A lone histidine sits among the leucines and alanines of a site on the target, an acyl carrier protein from Streptomyces, with an acidic loop alongside. The binder is a nanobody. All structures and binding outcomes here are computed, not measured.

Target: MHTVYDHLVTVLTGKFEVGPEEIRPEVTLDELGLDSLAVTELLITLQDRWGVPLEPDDSAAGQSLRQLADAVQAHLAAAGQGSAGPGALP

Starting nanobody: EVQLVESGGGLVQPGRSLTLSCAASGFTLSIKSMGWYRQAPGKQRELVAAIIVGFRITADSVKGRFTISRDNAKNSIYLQMNSLRPEDTALYYCAASPRVSLNFSYWGQGTQVTVSS

Predicted structure:
């Protein structure tokens, strides 16, 4: 079973040709050399693969790979429950 | 004490626009996620849109019509609702979390949006 993070690494090393030695959970997207167009392409690739409709805002490039993976995971967890907001409403 | 206060709801005609606001106060921790949920009578609560750190999610049913935005300086999020339809009628809730999660810990009381002729 591969995690979201493991899949991100595969996409980055493959499609985006990021060196594996540059990749760690705390590295930011801009530290990996991804400009705004590349970040957008990455998110489209993730949408194609997992159906996760993430769109970047102005701060996206400053987020780490862990933060991106957690955002994808959060959406997948919510979608898997079949309804929005599993939160503790009273 | 943490509070989320929604505003901007009301009665509008189909095809019109409305902007919802949610102001967050009393936070001592950084808010990592905020979102809008809605619940129509007799239906399950559903996610409308969320901001998770630097990434936005918008539900397919409102994509292209609703846009979420955030003003970090005011600890506020907004929901711009364009081309409103009767099926958008619902109680709209703001939610927030100090974690990167859609499992929200804080909820507002909601603001009613009614789309009717």
């Amino acid at each position: 079973m591969h995690t979201v993070y493991d899949h991100l690494v595969t996409v980055l090393t493959g499609k985006f040709e990021v060196g594996p030695e540059e990749i760690r959970p705390e590295v930011t997207l801009d530290e990996l050399g991804l400009d705004s167009l590349a970040v957008t392409e990455l998110l489209i690739t993730l949408q194609d693969r997992w159906g996760v409709p993430l769109e970047p805002d102005d701060s996206a490039a400053g987020q780490s790979l862990r933060q991106l993976a957690d955002a994808v995971q959060a959406h997948l967890a919510a979608a898997g429950q079949g309804s929005a907001g599993p939160g503790a409403l009273p | 004490e943490v509070q989320l206060v929604e505003s901007g709801g009301g009665l509008v005609q189909p095809g019109r626009s409305l902007t919802l606001s949610c102001a967050a106060s009393g936070f001592t921790l950084s808010i990592k996620s905020m979102g809008w949920y809605r619940q129509a009578p007799g239906k399950q609560r559903e996610l409308v849109a969320a901001i998770i750190v630097g990434f936005r999610i918008t539900a397919d049913s409102v994509k292209g019509r609703f846009t979420i935005s955030r003003d970090n300086a005011k600890n506020s999020i907004y929901l711009q609702m364009n081309s409103l339809r009767p099926e958008d009628t619902a109680l709209y809730y703001c939610a927030a979390s100090p974690r990167v999660s859609l499992n929200f810990s804080y909820w507002g009381q909601g603001t009613q949006v009614t789309v009717s002729s």

Numbering runs sequentially along each chain, not by an antibody scheme. Every swap is in the binder and is judged against the working design, the best so far.

## Positions 52 and 100

Binder I52, in CDR2, touches target A71, and binder V100, in CDR3, touches target D70. What happens to predicted binding with I52->F + V100->I?

It improves, and this becomes the working design. F52 covers target A71 and A74, while I100 spans target Q67, D70 and A71. Binder G54 gains a hydrogen bond to target S59 and binder K63 a salt bridge to target E55, though binder F55 leaves target L54. Broader helix coverage may help, but neither swap can be credited alone.

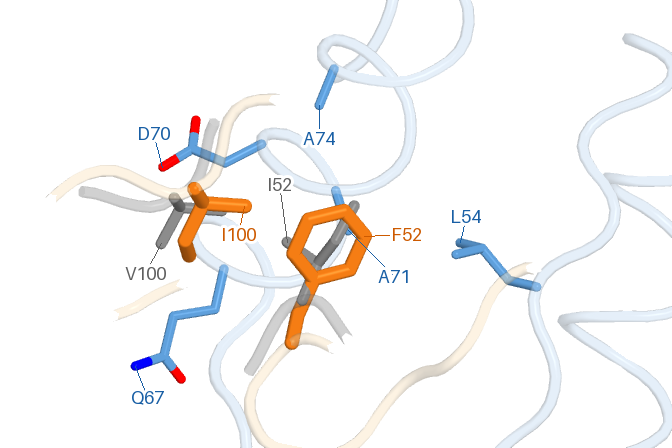
I52->F + V100->I near target Q67, D70, A71 and A74, with old side chains gray, new ones orange and target residues blue. The close-ups each come from a single predicted structure, whose polar contacts are dashed; the text follows the consensus of the predictions, so the two can differ.

## Positions 53 and 56

Binder V53 rests against target Q63, and binder R56 shares a backbone hydrogen bond with target E55. Is V53->G + R56->K predicted to bind more strongly?

No, far more weakly. No reliable pose emerges, so contacts cannot explain the loss; glycine may loosen the loop.

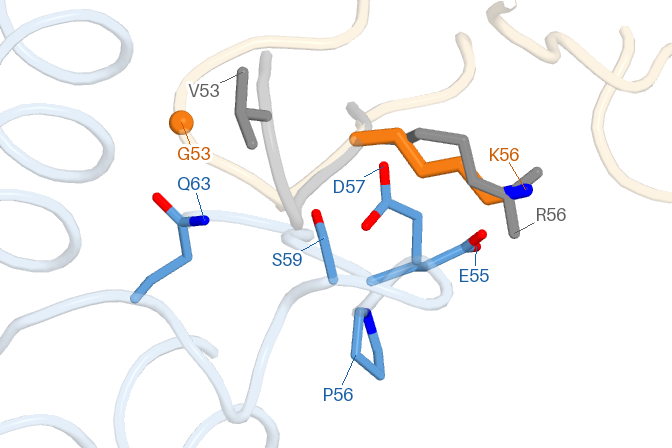
V53->G + R56->K near target E55, D57 and Q63.

## Position 57

Binder I57 lies against target L54 and H75. Does I57->T leave predicted affinity intact?

Yes, it is roughly unchanged, and the swap is not kept. Threonine hydrogen-bonds to the backbone of target P53, and binder L102 reaches target H75. Losing isoleucine's packing and binder K63's salt bridge may cancel those gains.

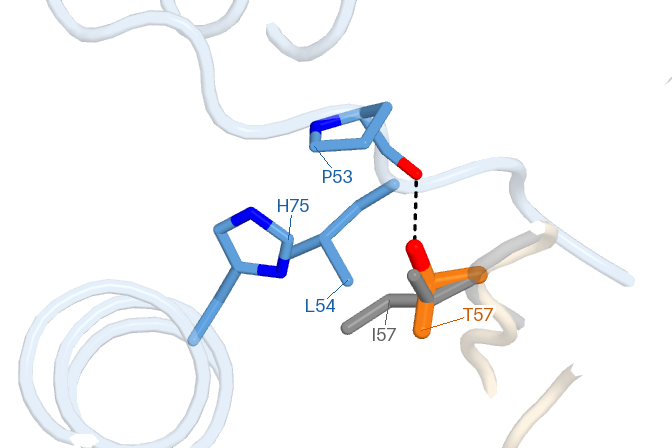
I57->T near target P53, L54 and H75.

## Position 52

Binder F52 covers target A71 and A74. Is F52->L expected to bind less or more avidly than the working design?

More avidly, and it is kept. Leucine touches only target A71, and binder G54 loses its bond to target S59, but binder F55 regains target L54. The smaller side chain may let that ring settle better.

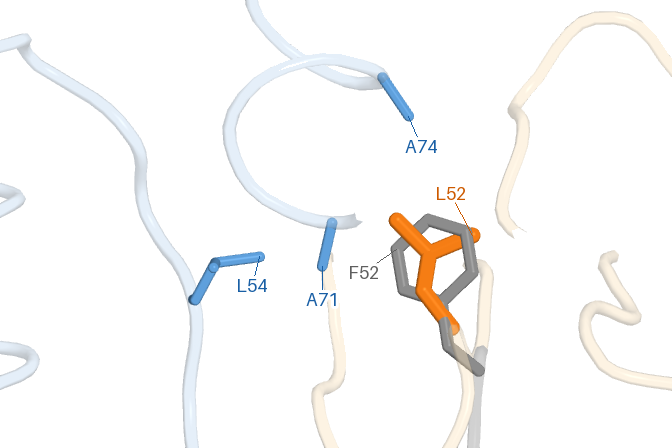
F52->L near target L54, A71 and A74.

## Positions 54, 55 and 101

Binder G54 pairs backbones with target D57, binder F55 nestles among target L43, L54, A60, Q63 and L68, and binder S101 grazes target A74. Does G54->W + F55->P + S101->I lose predicted affinity?

Yes, heavily, leaving no credible pose. Removing the ring and constraining the turn are plausible causes, though untested separately here.

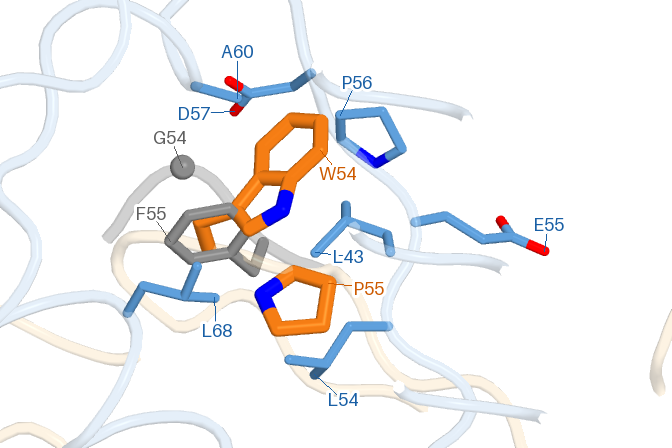
G54->W + F55->P laid onto the earlier pose, near target L43, L54, D57 and L68.

## Position 57 with leucine at 52

Binder I57 still touches target L54 and H75. What happens to predicted binding if we go with I57->T now?

It improves, and threonine is carried forward. It again bonds to the backbone of target P53, but now also holds target H75, with no contact lost elsewhere. A swap's value can depend on another position, here binder 52.

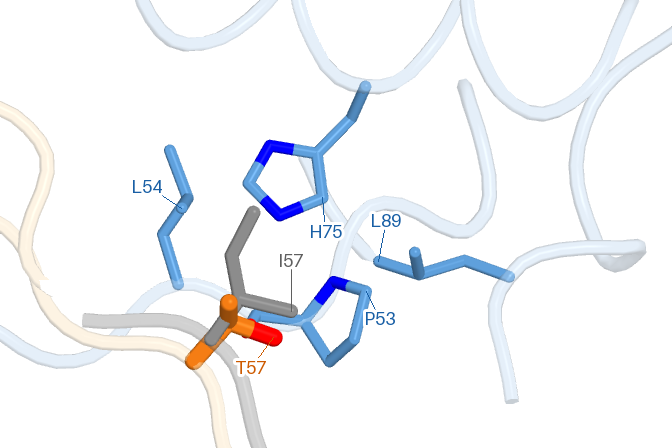
I57->T near target P53, L54, H75 and L89.

## Tyrosine at 55

Binder F55 occupies the pocket lined by target L43, L54, A60, Q63 and L68. Is F55->Y a stronger binder in the prediction?

No, it is much weaker. The ring stays in the pocket, trading target Q63 for P56. That hardly explains so large a loss; burying a hydroxyl among leucines is probably costly.

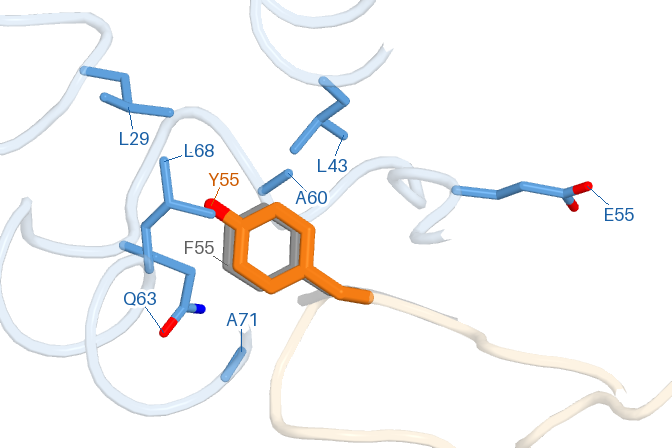
F55->Y near target L29, L43, A60 and L68.

## Glutamate at 55

Binder F55 has the same largely nonpolar neighbors, including target L43, L54 and L68. Does F55->E leave modelled affinity intact?

No, it drops sharply, and the binder has no dependable placement. A charged carboxylate likely gains too little in this pocket to repay shedding its water.

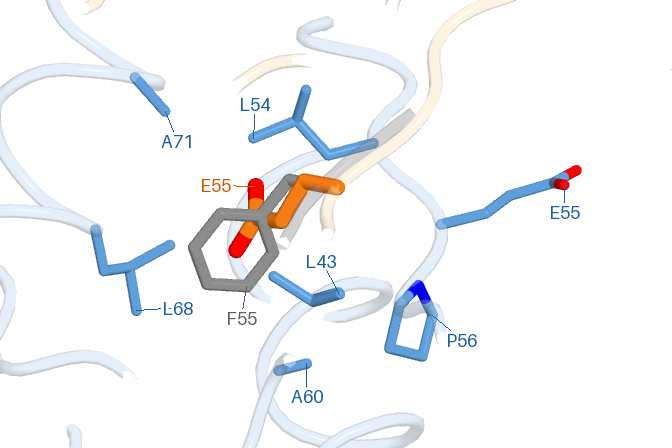
F55->E laid onto the earlier pose, near target L43, L54, A60 and L68.

## Position 34

Binder M34, in CDR1, makes no consistent contact with the target. Is M34->V predicted to bind less or more avidly?

About equally, so methionine stays. Valine is also off the interface, which likely explains the result, although binder L52 picks up target A74.

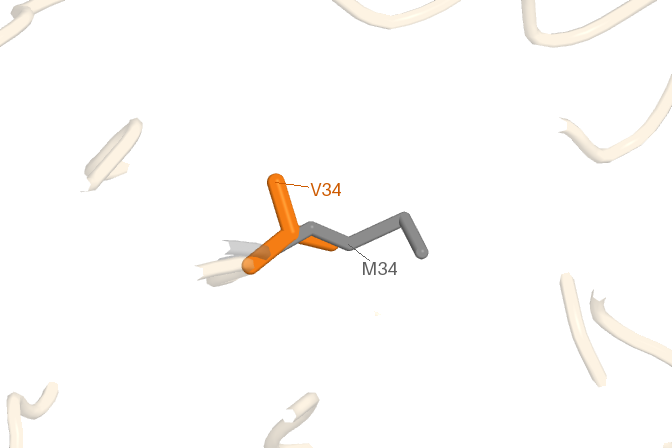
M34->V, with no target residue close enough to draw.

## Position 56

Binder R56 holds target E55 backbone to backbone. Does R56->K lose predicted affinity?

No, affinity is about preserved, and the working design stands. Lysine keeps the bond and leans on target E55, while binder F55 adds target A71. A backbone bond presumably tolerates this exchange, which casts suspicion on glycine in the earlier V53->G + R56->K design.

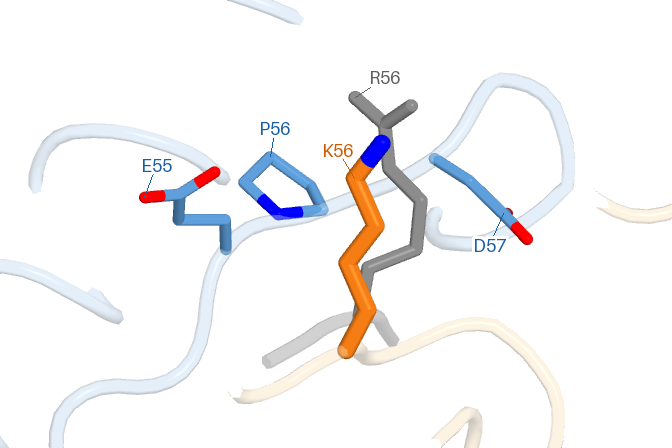
R56->K near target E55, P56 and D57.

## Positions 53 and 56 again

Binder V53 meets target Q63, and binder R56 bonds to target E55. What happens to computed binding with V53->A + R56->I?

It improves, and both are kept. A53 only brushes target D57 and Q63, while I56 retains the backbone bond and lies along target E55 and D57. Binder F55 gains target L29 and A71, though binder T57 eases off target H75. Branched isoleucine may favor an extended backbone, and alanine may make room; their shares are unknown.

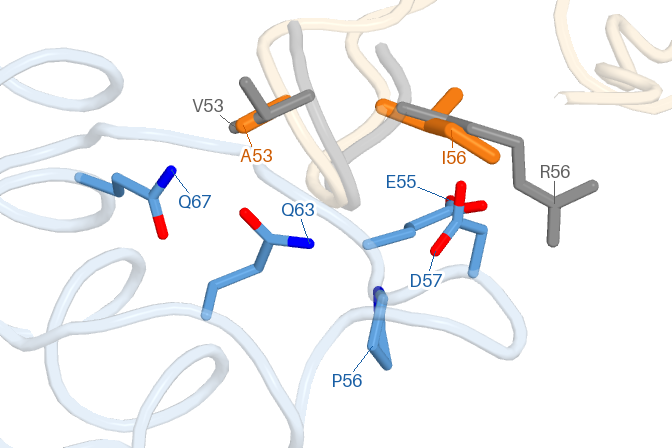
V53->A + R56->I near target E55, D57 and Q63.

## Positions 34, 57 and 58

Binder T57 now just skims target P53, L54 and H75, while binder M34 and T58 have no lasting contacts. Is M34->V + T57->W + T58->Y predicted to be a stronger binder?

Yes, and all three enter the working design. W57 presses against target P53, L54 and H75, and Y58 against target E55. Binder L102 gains target H75, and the binder's framework residue W107 gains target G87. The broad aromatic faces are the likely contributors, since M34->V alone changes little in an earlier design.

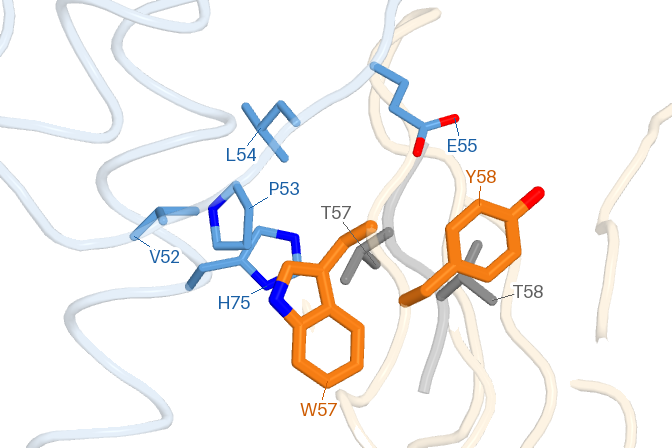
T57->W + T58->Y near target P53, L54, E55 and H75.

## Positions 56 and 57

Binder I56 lies along target E55 and D57, and binder W57 covers target P53, L54 and H75. Does I56->K + W57->I leave predicted affinity intact?

No, it falls steeply. Lysine preserves the contacts at 56, but I57 misses target P53, and binder L102 and W107 lose target H75 and G87, respectively. Removing the large ring may matter most, though lysine could contribute.

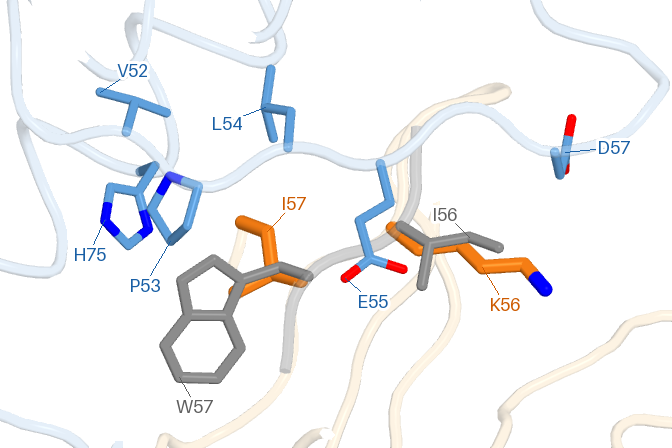
I56->K + W57->I near target P53, E55, D57 and H75.

## Positions 52 and 53

Binder L52 sits on target A71, and binder A53 grazes target Q63 and Q67. Is L52->M + A53->G expected to bind less or more avidly?

Far less avidly. Methionine reaches target A71, A74 and H75, and glycine brushes target D57, S59 and Q63. These contacts do not explain the loss; added flexibility might.

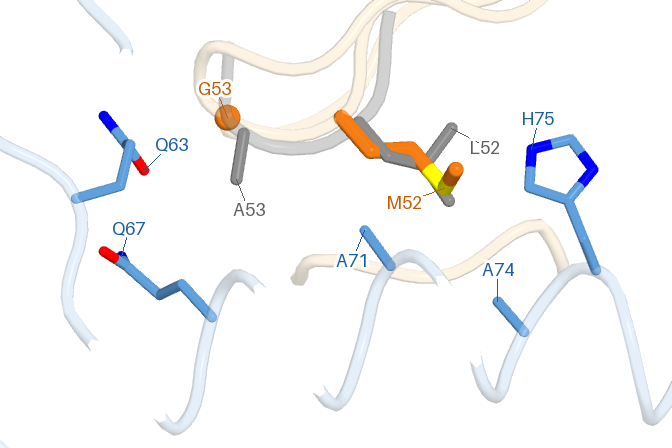
L52->M + A53->G near target Q63, A71, A74 and H75.

## Positions 101 and 103

Binder S101 lightly meets target A74, as binder N103 does target P86 and G87. Does S101->F + N103->Y lose modelled affinity?

Yes, a great deal, and no trustworthy pose remains. Two bulky rings may crowd this edge or reshape CDR3.

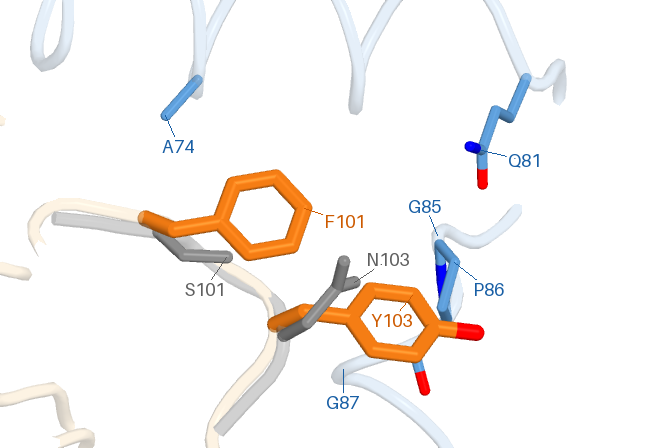
S101->F + N103->Y laid onto the earlier pose, near target A74, P86 and G87.

## Positions 57 and 103

Binder W57 spans target P53, L54 and H75, while binder N103 skims target P86 and G87. What happens to predicted binding with W57->T + N103->R?

It weakens. Threonine hydrogen-bonds to target H75, arginine finds no stable partner, and binder L102 and W107 again lose target H75 and G87. The polar bond probably cannot replace tryptophan's packing, though arginine may share the blame.

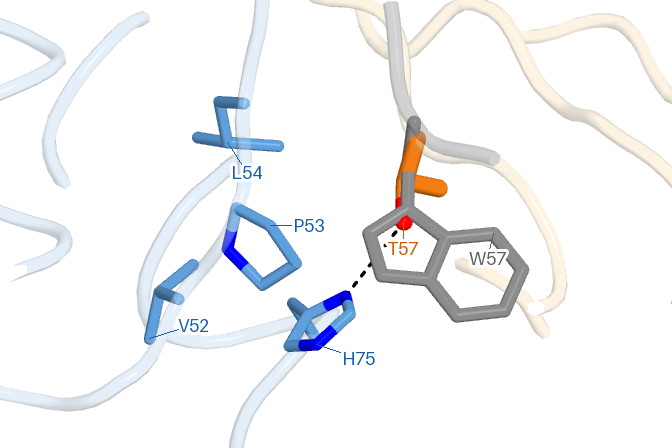
W57->T near target V52, P53, L54 and H75.

## Positions 52 and 54

Binder L52 touches target A71, and binder G54 bonds to the backbone of target D57. Is L52->I + G54->N predicted to bind more strongly?

No, far more weakly, with no settled pose. The starting design accommodates isoleucine at 52, so the likelier cause is a turn that needs glycine's freedom.

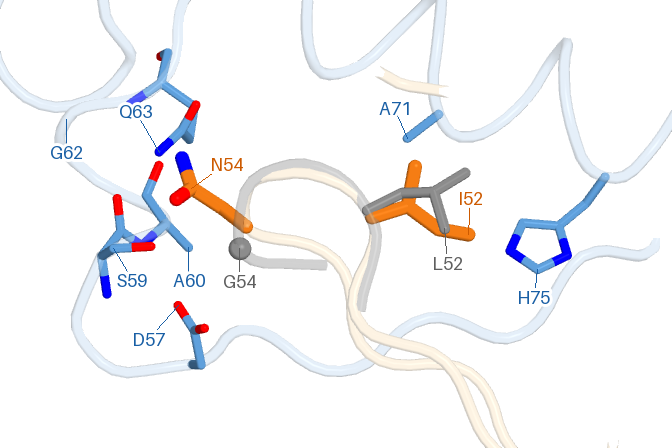
L52->I + G54->N laid onto the earlier pose, near target D57, S59 and A71.

## Positions 55, 56 and 103

Binder F55 fills the leucine-lined pocket, binder I56 follows target E55 and D57, and binder N103 brushes target P86 and G87. Does F55->M + I56->F + N103->M leave computed affinity intact?

No, it drops greatly, leaving no reliable pose to inspect. Flexible methionine may fill the pocket poorly, but no swap is isolated.

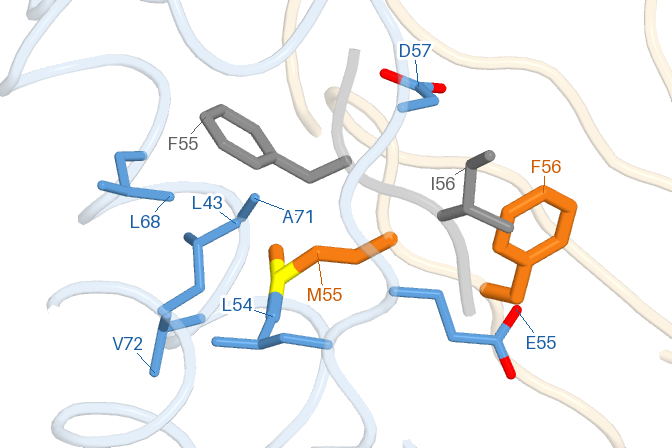
F55->M + I56->F near target L43, L54, E55 and L68.

## What does this target want?

The best design overall, predicted to bind far better than the start, carries M34->V + I52->L + V53->A + R56->I + I57->W + T58->Y + V100->I.

Its sequence: EVQLVESGGGLVQPGRSLTLSCAASGFTLSIKSVGWYRQAPGKQRELVAAILAGFIWYADSVKGRFTISRDNAKNSIYLQMNSLRPEDTALYYCAASPRISLNFSYWGQGTQVTVSS

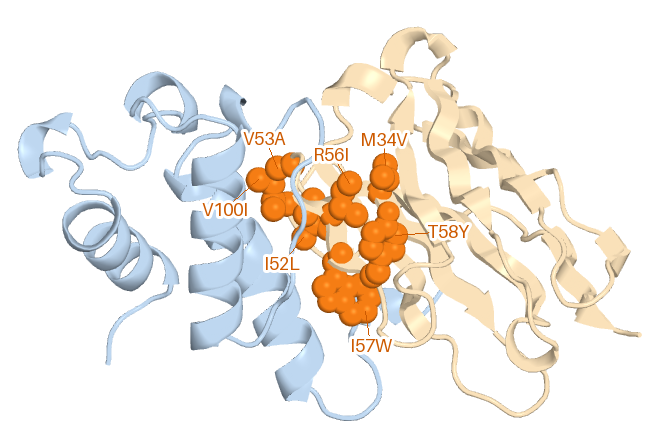
The final complex, with the target pale blue, the binder pale orange and side chains changed from the start as orange spheres.

The predictions favor an interface led by CDR2. Binder F55 fills the pocket around target L29, L43, L54 and L68, flanked by binder G54 and I56, which pair backbones with target D57 and E55. That acidic loop does not appear to require a positive charge at binder 56.

They also favor aromatics at binder 57 and 58, with tryptophan covering target P53, L54 and H75, and aliphatic side chains at binder 52, 100 and 102 along the target helix from Q67 to H75.

They disfavor polar or charged groups at binder 55. Judging only from combined swaps, they also warn against glycine at binder 53, replacing glycine at 54, and bulky rings at both 101 and 103.